# Side-chain changes in a nanobody against a plasmid stabilization system protein

The site on this plasmid stabilization system protein, from candidate-phylum bacteria, posed a mixed chemical problem. Its hydrophobic side chains lay among amides and charged groups, so a binder had to cover the former without burying the latter unpaired. All structures and binding effects described here came from computation, and none was measured.

Target: MYQIILEKKVQKFLLKHKGQPLVAQFRQALTQLALNPYQNNLDIKILVGLPHSYRLRIGKWRFLYEIIDEKIIINFFDAGAR

Starting nanobody: EVQLVESGGGLVQPGGSLRLSCAASGSIFSISNMAWYRQAPGKGRELVAGIVEGLPIYYADSVKGRFTISRDNAKNTLYLQMNSLRPEDTAVYYCAFFRISRRRRRLEQYWGQGTLVTVSS

Computed backbone of the complex, before any changes:
Amino acid sequence: MYQIILEKKVQKFLLKHKGQPLVAQFRQALTQLALNPYQNNLDIKILVGLPHSYRLRIGKWRFLYEIIDEKIIINFFDAGAR
Amino acid sequence: EVQLVESGGGLVQPGGSLRLSCAASGSIFSISNMAWYRQAPGKGRELVAGIVEGLPIYYADSVKGRFTISRDNAKNTLYLQMNSLRPEDTAVYYCAFFRISRRRRRLEQYWGQGTLVTVSS
Repeated sequence: MYQIILEKKVQKFLLKHKGQPLVAQFRQALTQLALNPYQNNLDIKILVGLPHSYRLRIGKWRFLYEIIDEKIIINFFDAGAR
Repeated sequence: EVQLVESGGGLVQPGGSLRLSCAASGSIFSISNMAWYRQAPGKGRELVAGIVEGLPIYYADSVKGRFTISRDNAKNTLYLQMNSLRPEDTAVYYCAFFRISRRRRRLEQYWGQGTLVTVSS
């Protein structure tokens, strides 16, 4: 599987919303990304102006990540409201 | 190096049930990511359900509550129990296993040949 990395900002965001359905929904999204980041059922858009970077939307929240294929890493670097 | 054989497809009436099996053989060491995909005629491949060690099991919204993915590690077999089948579940179902090749620096994907499920009266 791809290695999932959550930067501190994303970790803090998830802790702030601990116990909300968002956290369970995000972990379900992680399963899809870890299986195959390019063939899944997620609401994903390419970030214009950032190489290999994407936005994942879950309800009213969005998560920003990059894919580092040569290291087989998915790095989540931002999270917040739309 | 990894061979996947799906079985259990067939013709079934709406509301019926089928159990798909995917037997894995060959160099299956360290494979922990397994999934079922499906492809209806003229459409792209859709992720149906997936297992990744350490993460919650995934189900597509269209199959939640009706389908159950499971595995038997002793037999290296992945299963999909499909209940309350609908005509829109008609597709070729593919088993997929995924392995990280650090030497080749890529995700290795192994796909079965597919098993046809037809839901029609």

Numbering is sequential along each chain, with no antibody scheme applied, and residues belong to the nanobody unless assigned to the target. Each candidate was made from and compared with the working design, the best so far.

## CDR2 and the target helix

Candidate 1 introduced I51V, L55R and P56T, which lowered predicted affinity relative to the starting design. L55 had rested against target L30 and T31, while P56 met target R27 and formed a backbone hydrogen bond to target T31. I51 had only grazed target L35. No reliable pose emerged, but a charged arginine may have suited the leucine's nonpolar contact poorly.

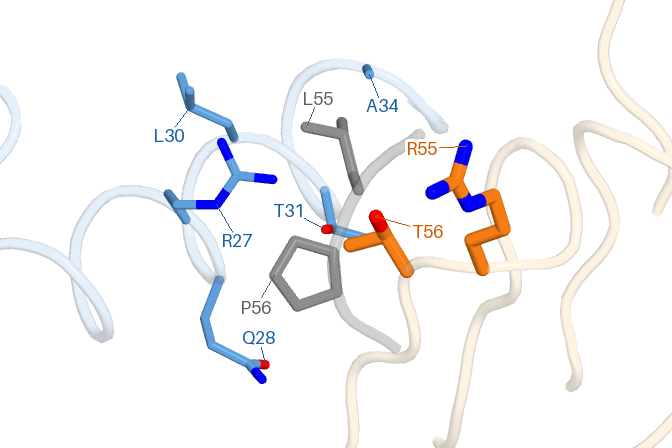
L55R and P56T on the earlier pose near target R27, Q28, L30 and T31, with old side chains gray, new ones orange and target residues blue. The close-ups each come from a single predicted structure, whose polar contacts are dashed; some don't hold up in repeat predictions, and the text doesn't count them.

For candidate 2, the computed outcome of I51Y, L55I and Y59F was no real change in binding, and the working design was retained. In a different pose, I55 lay against target R27 instead of target L30 and T31. Positions 51 and 59, marginal before, made no consistent contact.

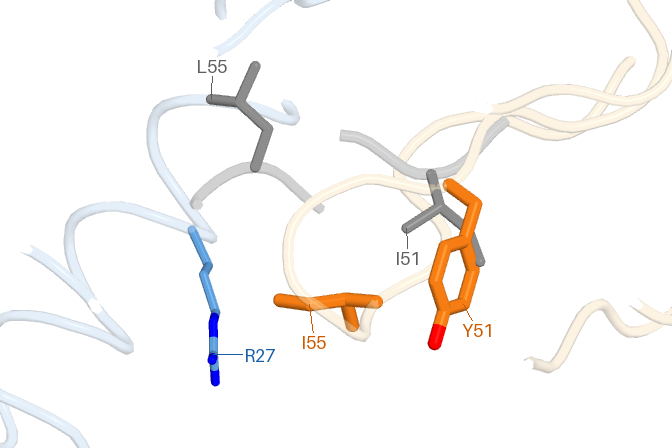
L55I and I51Y with target R27, the old binder overlaid on the new pose.

With I51V, G54R and Y58R, candidate 3 was expected to lose affinity. I51 and G54 had been peripheral, whereas Y58 had covered target T31 and Q32 and hydrogen-bonded to target N41. Losing that ring was a plausible cause, although the new complex could not be modelled with confidence.

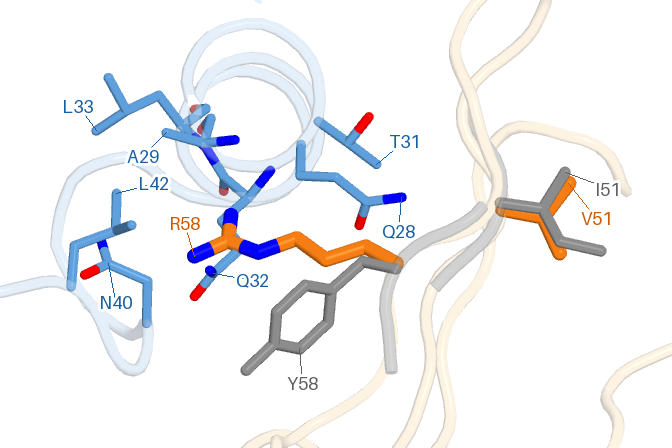
Y58R and I51V on the earlier pose near target Q28, T31 and Q32.

In candidate 4, the predicted effect of P56V, Y59W and R102Y was unfavorable. Only P56 had been well engaged, with Y59 skimming target Q28 and R102 skimming target K71 and I72. Proline's rigidity may have helped shape CDR2, but no dependable pose was available to check this.

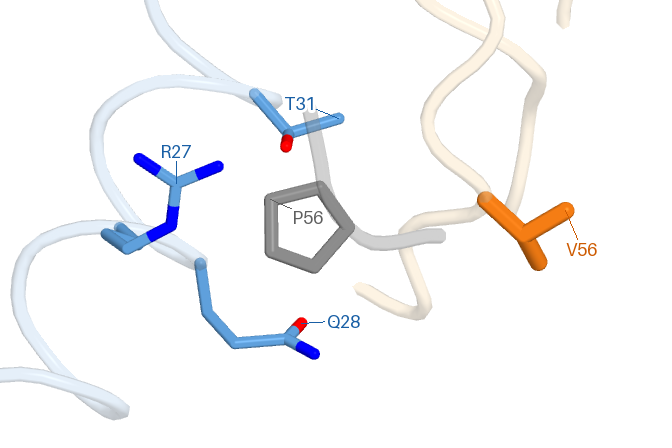
P56V on the earlier pose beside target R27, Q28 and T31.

With A35I, Y58S and R106F present in candidate 5, modelled binding appeared diminished. Its placement was uncertain. Isoleucine may have crowded target L35, where A35 had fitted, and serine probably could not replace the tyrosine's surface. R106 had scarcely reached target I72.

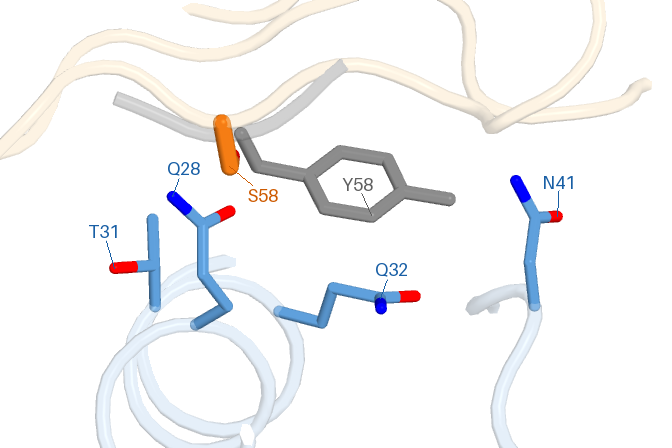
Y58S on the earlier pose near target T31, Q32 and N41.

## CDR2, CDR3 and the target's N-terminal patch

Candidate 6, carrying L55S and Q109N, raised predicted affinity and became the working design. The shorter amide of N109 hydrogen-bonded to target N36, and N33 gained hydrogen bonds to the backbone of target A34 and L35. These gains may have outweighed a loosening of CDR2, where S55 only brushed the target and P56 lost its contacts. Neither change was tested alone.

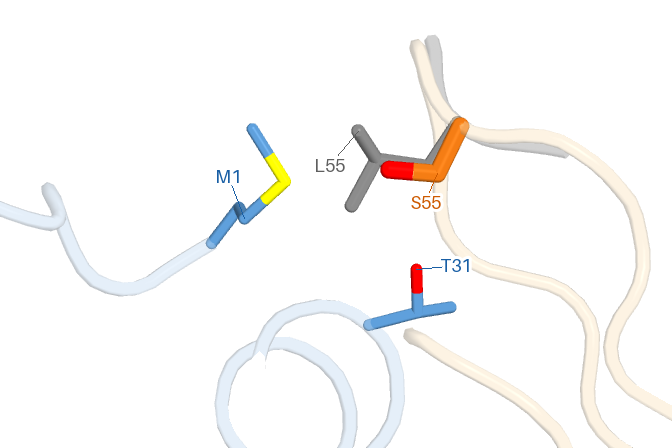
L55S with target M1 and T31, the old binder overlaid on the new pose.

The outcome of L107Y and N109E in candidate 7 was a large predicted loss of binding. L107 had lain against target Y2 and N36, and N109 had hydrogen-bonded to the latter. Glutamate cannot ordinarily donate such a bond, and tyrosine may have lacked room in this loop, but without a credible pose the cause remained open.

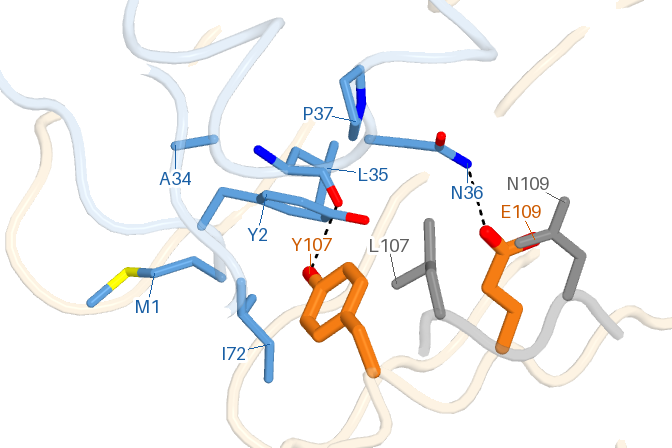
L107Y and N109E among target M1, Y2, L35, N36 and I72.

Given S55L, I100P and N109E, affinity was predicted to increase, and candidate 8 became the working design. L55 and P56 recovered their original contacts, while P100 added target Y2 to the contacts I100 had made with target M1 and I72. Restored packing and a stiffer CDR3 may have compensated for the hydrogen bonds lost at positions 33 and 109.

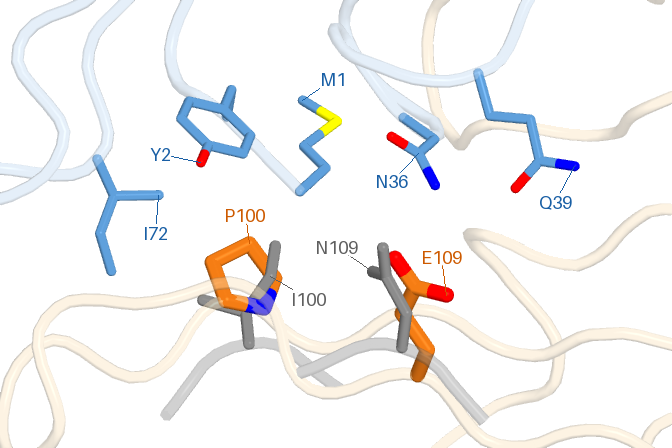
I100P and N109E with target M1, Y2, N36, Q39 and I72.

Candidate 9 combined P56L, P100L and E109Q, with an unfavorable computed effect. L100 kept the proline's partners, and Q109 hydrogen-bonded to target N36. However, L56 gave up the contact with target R27 and the backbone bond to target T31, and L55 left target L30, suggesting a poorer fit along the helix.

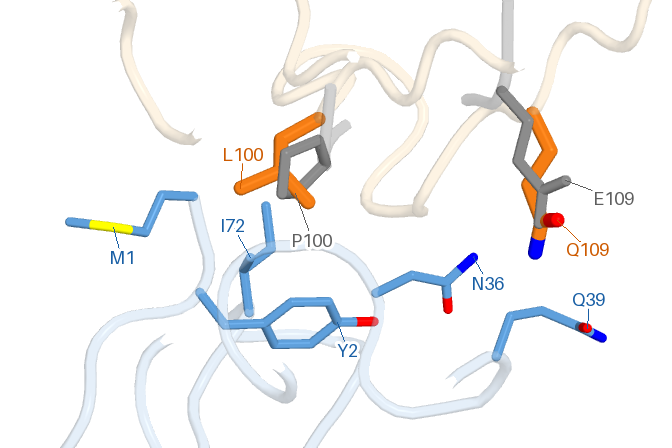
P100L and E109Q with target M1, Y2, N36, Q39 and I72.

## The interface center and its CDR3 flank

In the presence of V52I, Y58N and R102N, the modelled binding of candidate 10 appeared greatly diminished. V52 had nestled among target M1, T31, A34 and L35, perhaps with no space for a larger residue. The short asparagines may also have forfeited the packing of Y58 on the helix and R102 on target I72, though the pose was unresolved.

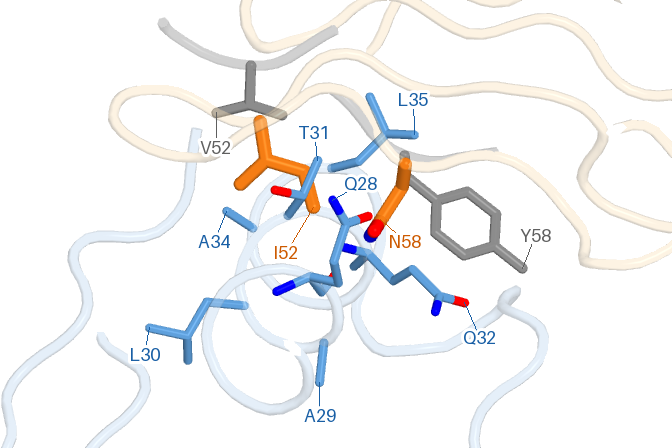
Y58N and V52I on the earlier pose near target T31, Q32, A34 and L35.

Against the working design, N33S, R102G and L107I sharply lowered predicted affinity in candidate 11. The replaced residues had contacted target M1, I72 and N36, respectively. No trustworthy pose was obtained, but shortening or reshaping these side chains plausibly left that surface less well covered.

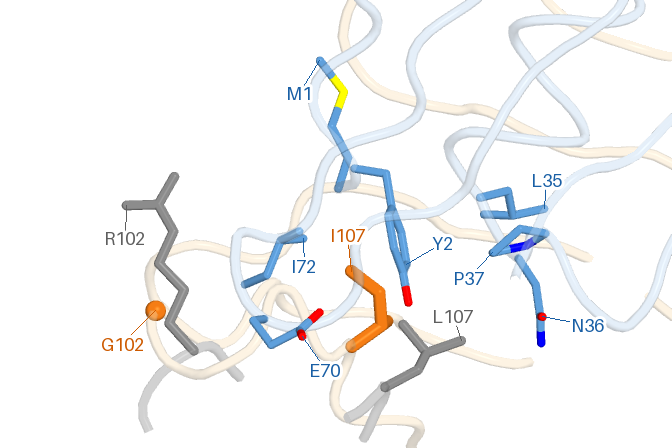
L107I and R102G on the earlier pose near target Y2, N36, E70 and I72.

The computed result of Y58T and R102F in candidate 12 was a large loss of binding. T58 still met target T31 and Q32, but its hydroxyl made no bond to target N41, and F102 did not hold the contact with target I72. Hydrogen bonds from Y37 to target Q39 and from I57 to target Q28 also disappeared, suggesting a wider disturbance.

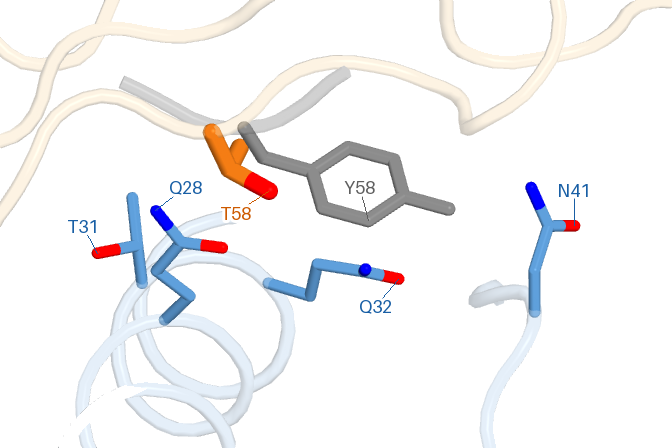
Y58T with target Q28, T31, Q32 and N41.

With N33W, I57Y and R102Y, the affinity of candidate 13 was expected to fall steeply. Tryptophan may have been too bulky where N33 met target M1. I57 had bonded to target Q28 through its backbone and R102 had leaned on target I72, but the model was too uncertain to place their replacements.

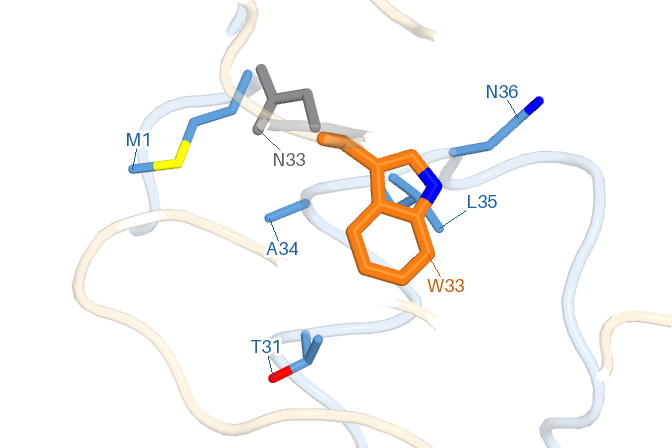
N33W on the earlier pose near target M1, A34 and L35.

For candidate 14, the predicted effect of G50H, I57R and R105L was strongly unfavorable. G50 had lain near target T31 and L35, where histidine might clash, and R105L removed a positive charge beside target E70. Both explanations were tentative, since no convincing pose was found.

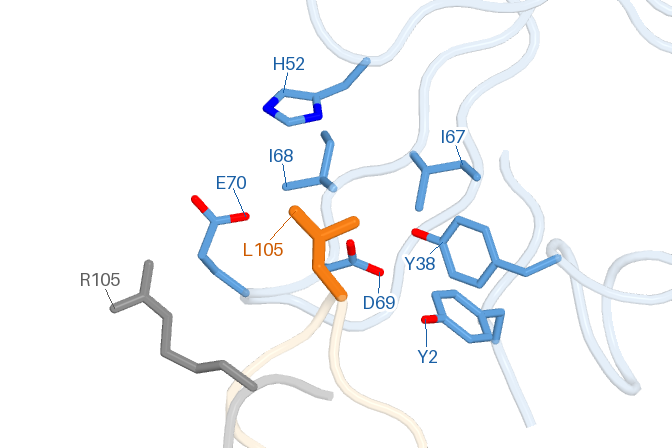
R105L on the earlier pose near target I68, D69 and E70.

With V52K and P100Y present, the modelled binding of candidate 15 appeared much weaker. Its geometry remained undetermined. Lysine would have brought length and charge into the valine's largely nonpolar surroundings, and tyrosine may have overfilled the proline's place against target M1, Y2 and I72.

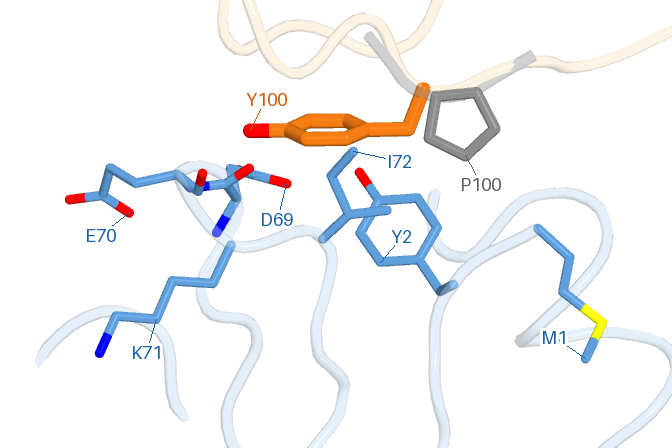
P100Y on the earlier pose near target M1, Y2 and I72.

Candidate 16 introduced S101N, R102L and L107Y, which raised predicted affinity over the working design and were kept. Whereas L107 had contacted target N36, Y107 lay against target M1, Y2, L35 and I72 and hydrogen-bonded to the backbone of target A34 and L35. L102 preserved the contact with target I72, and N101 stayed marginal. P100 relinquished target M1 and Y2, so it may have allowed the ring room that I100 denied it in candidate 7, although those candidates also differed elsewhere.

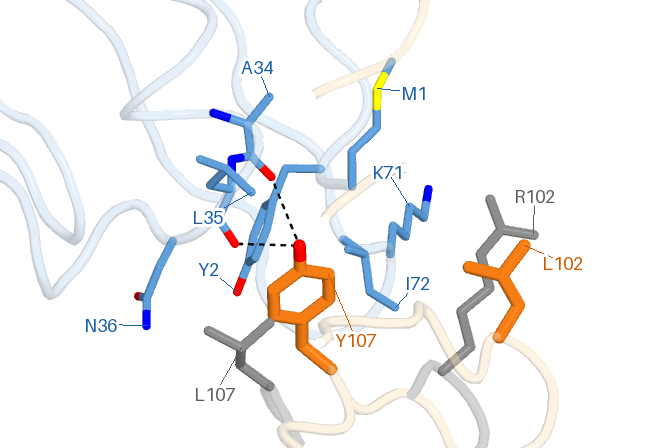
L107Y and R102L among target M1, Y2, A34, L35 and I72.

## The whole interface

Candidate 16 was the best overall, differing from the start by I100P, S101N, R102L, L107Y and Q109E. Its predicted binding was far better than that of the starting design, and its interface was modelled with moderate confidence.

Final nanobody: EVQLVESGGGLVQPGGSLRLSCAASGSIFSISNMAWYRQAPGKGRELVAGIVEGLPIYYADSVKGRFTISRDNAKNTLYLQMNSLRPEDTAVYYCAFFRPNLRRRRYEEYWGQGTLVTVSS

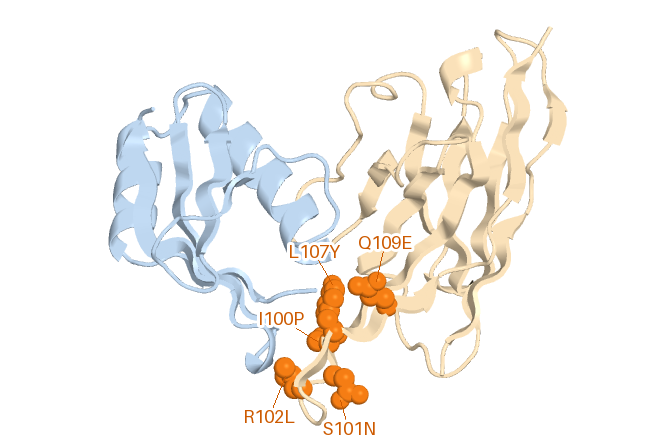
The final complex, with the target pale blue, the binder pale orange and side chains that differ from the start as orange spheres.

Along the target helix, the predictions favored small nonpolar residues at 35 and 52, leucine at 55 (though serine was tolerated), proline at 56, and a tyrosine at 58 able to reach target N41. N33, Y37, L47, F98 and the I57 backbone supplied supporting contacts. In CDR3, they favored a compact proline at 100 and an aliphatic contact with target I72 at 102, together with a tyrosine at 107 that combined hydrophobic packing with hydrogen bonds to the target backbone. R105 remained beside target E70.

The predictions disfavored candidates that replaced P56 or Y58, or added bulk at 33, 35, 50 or 52. Because changes always came in groups, these preferences applied to combinations: L107Y featured in both a large predicted loss and the best design.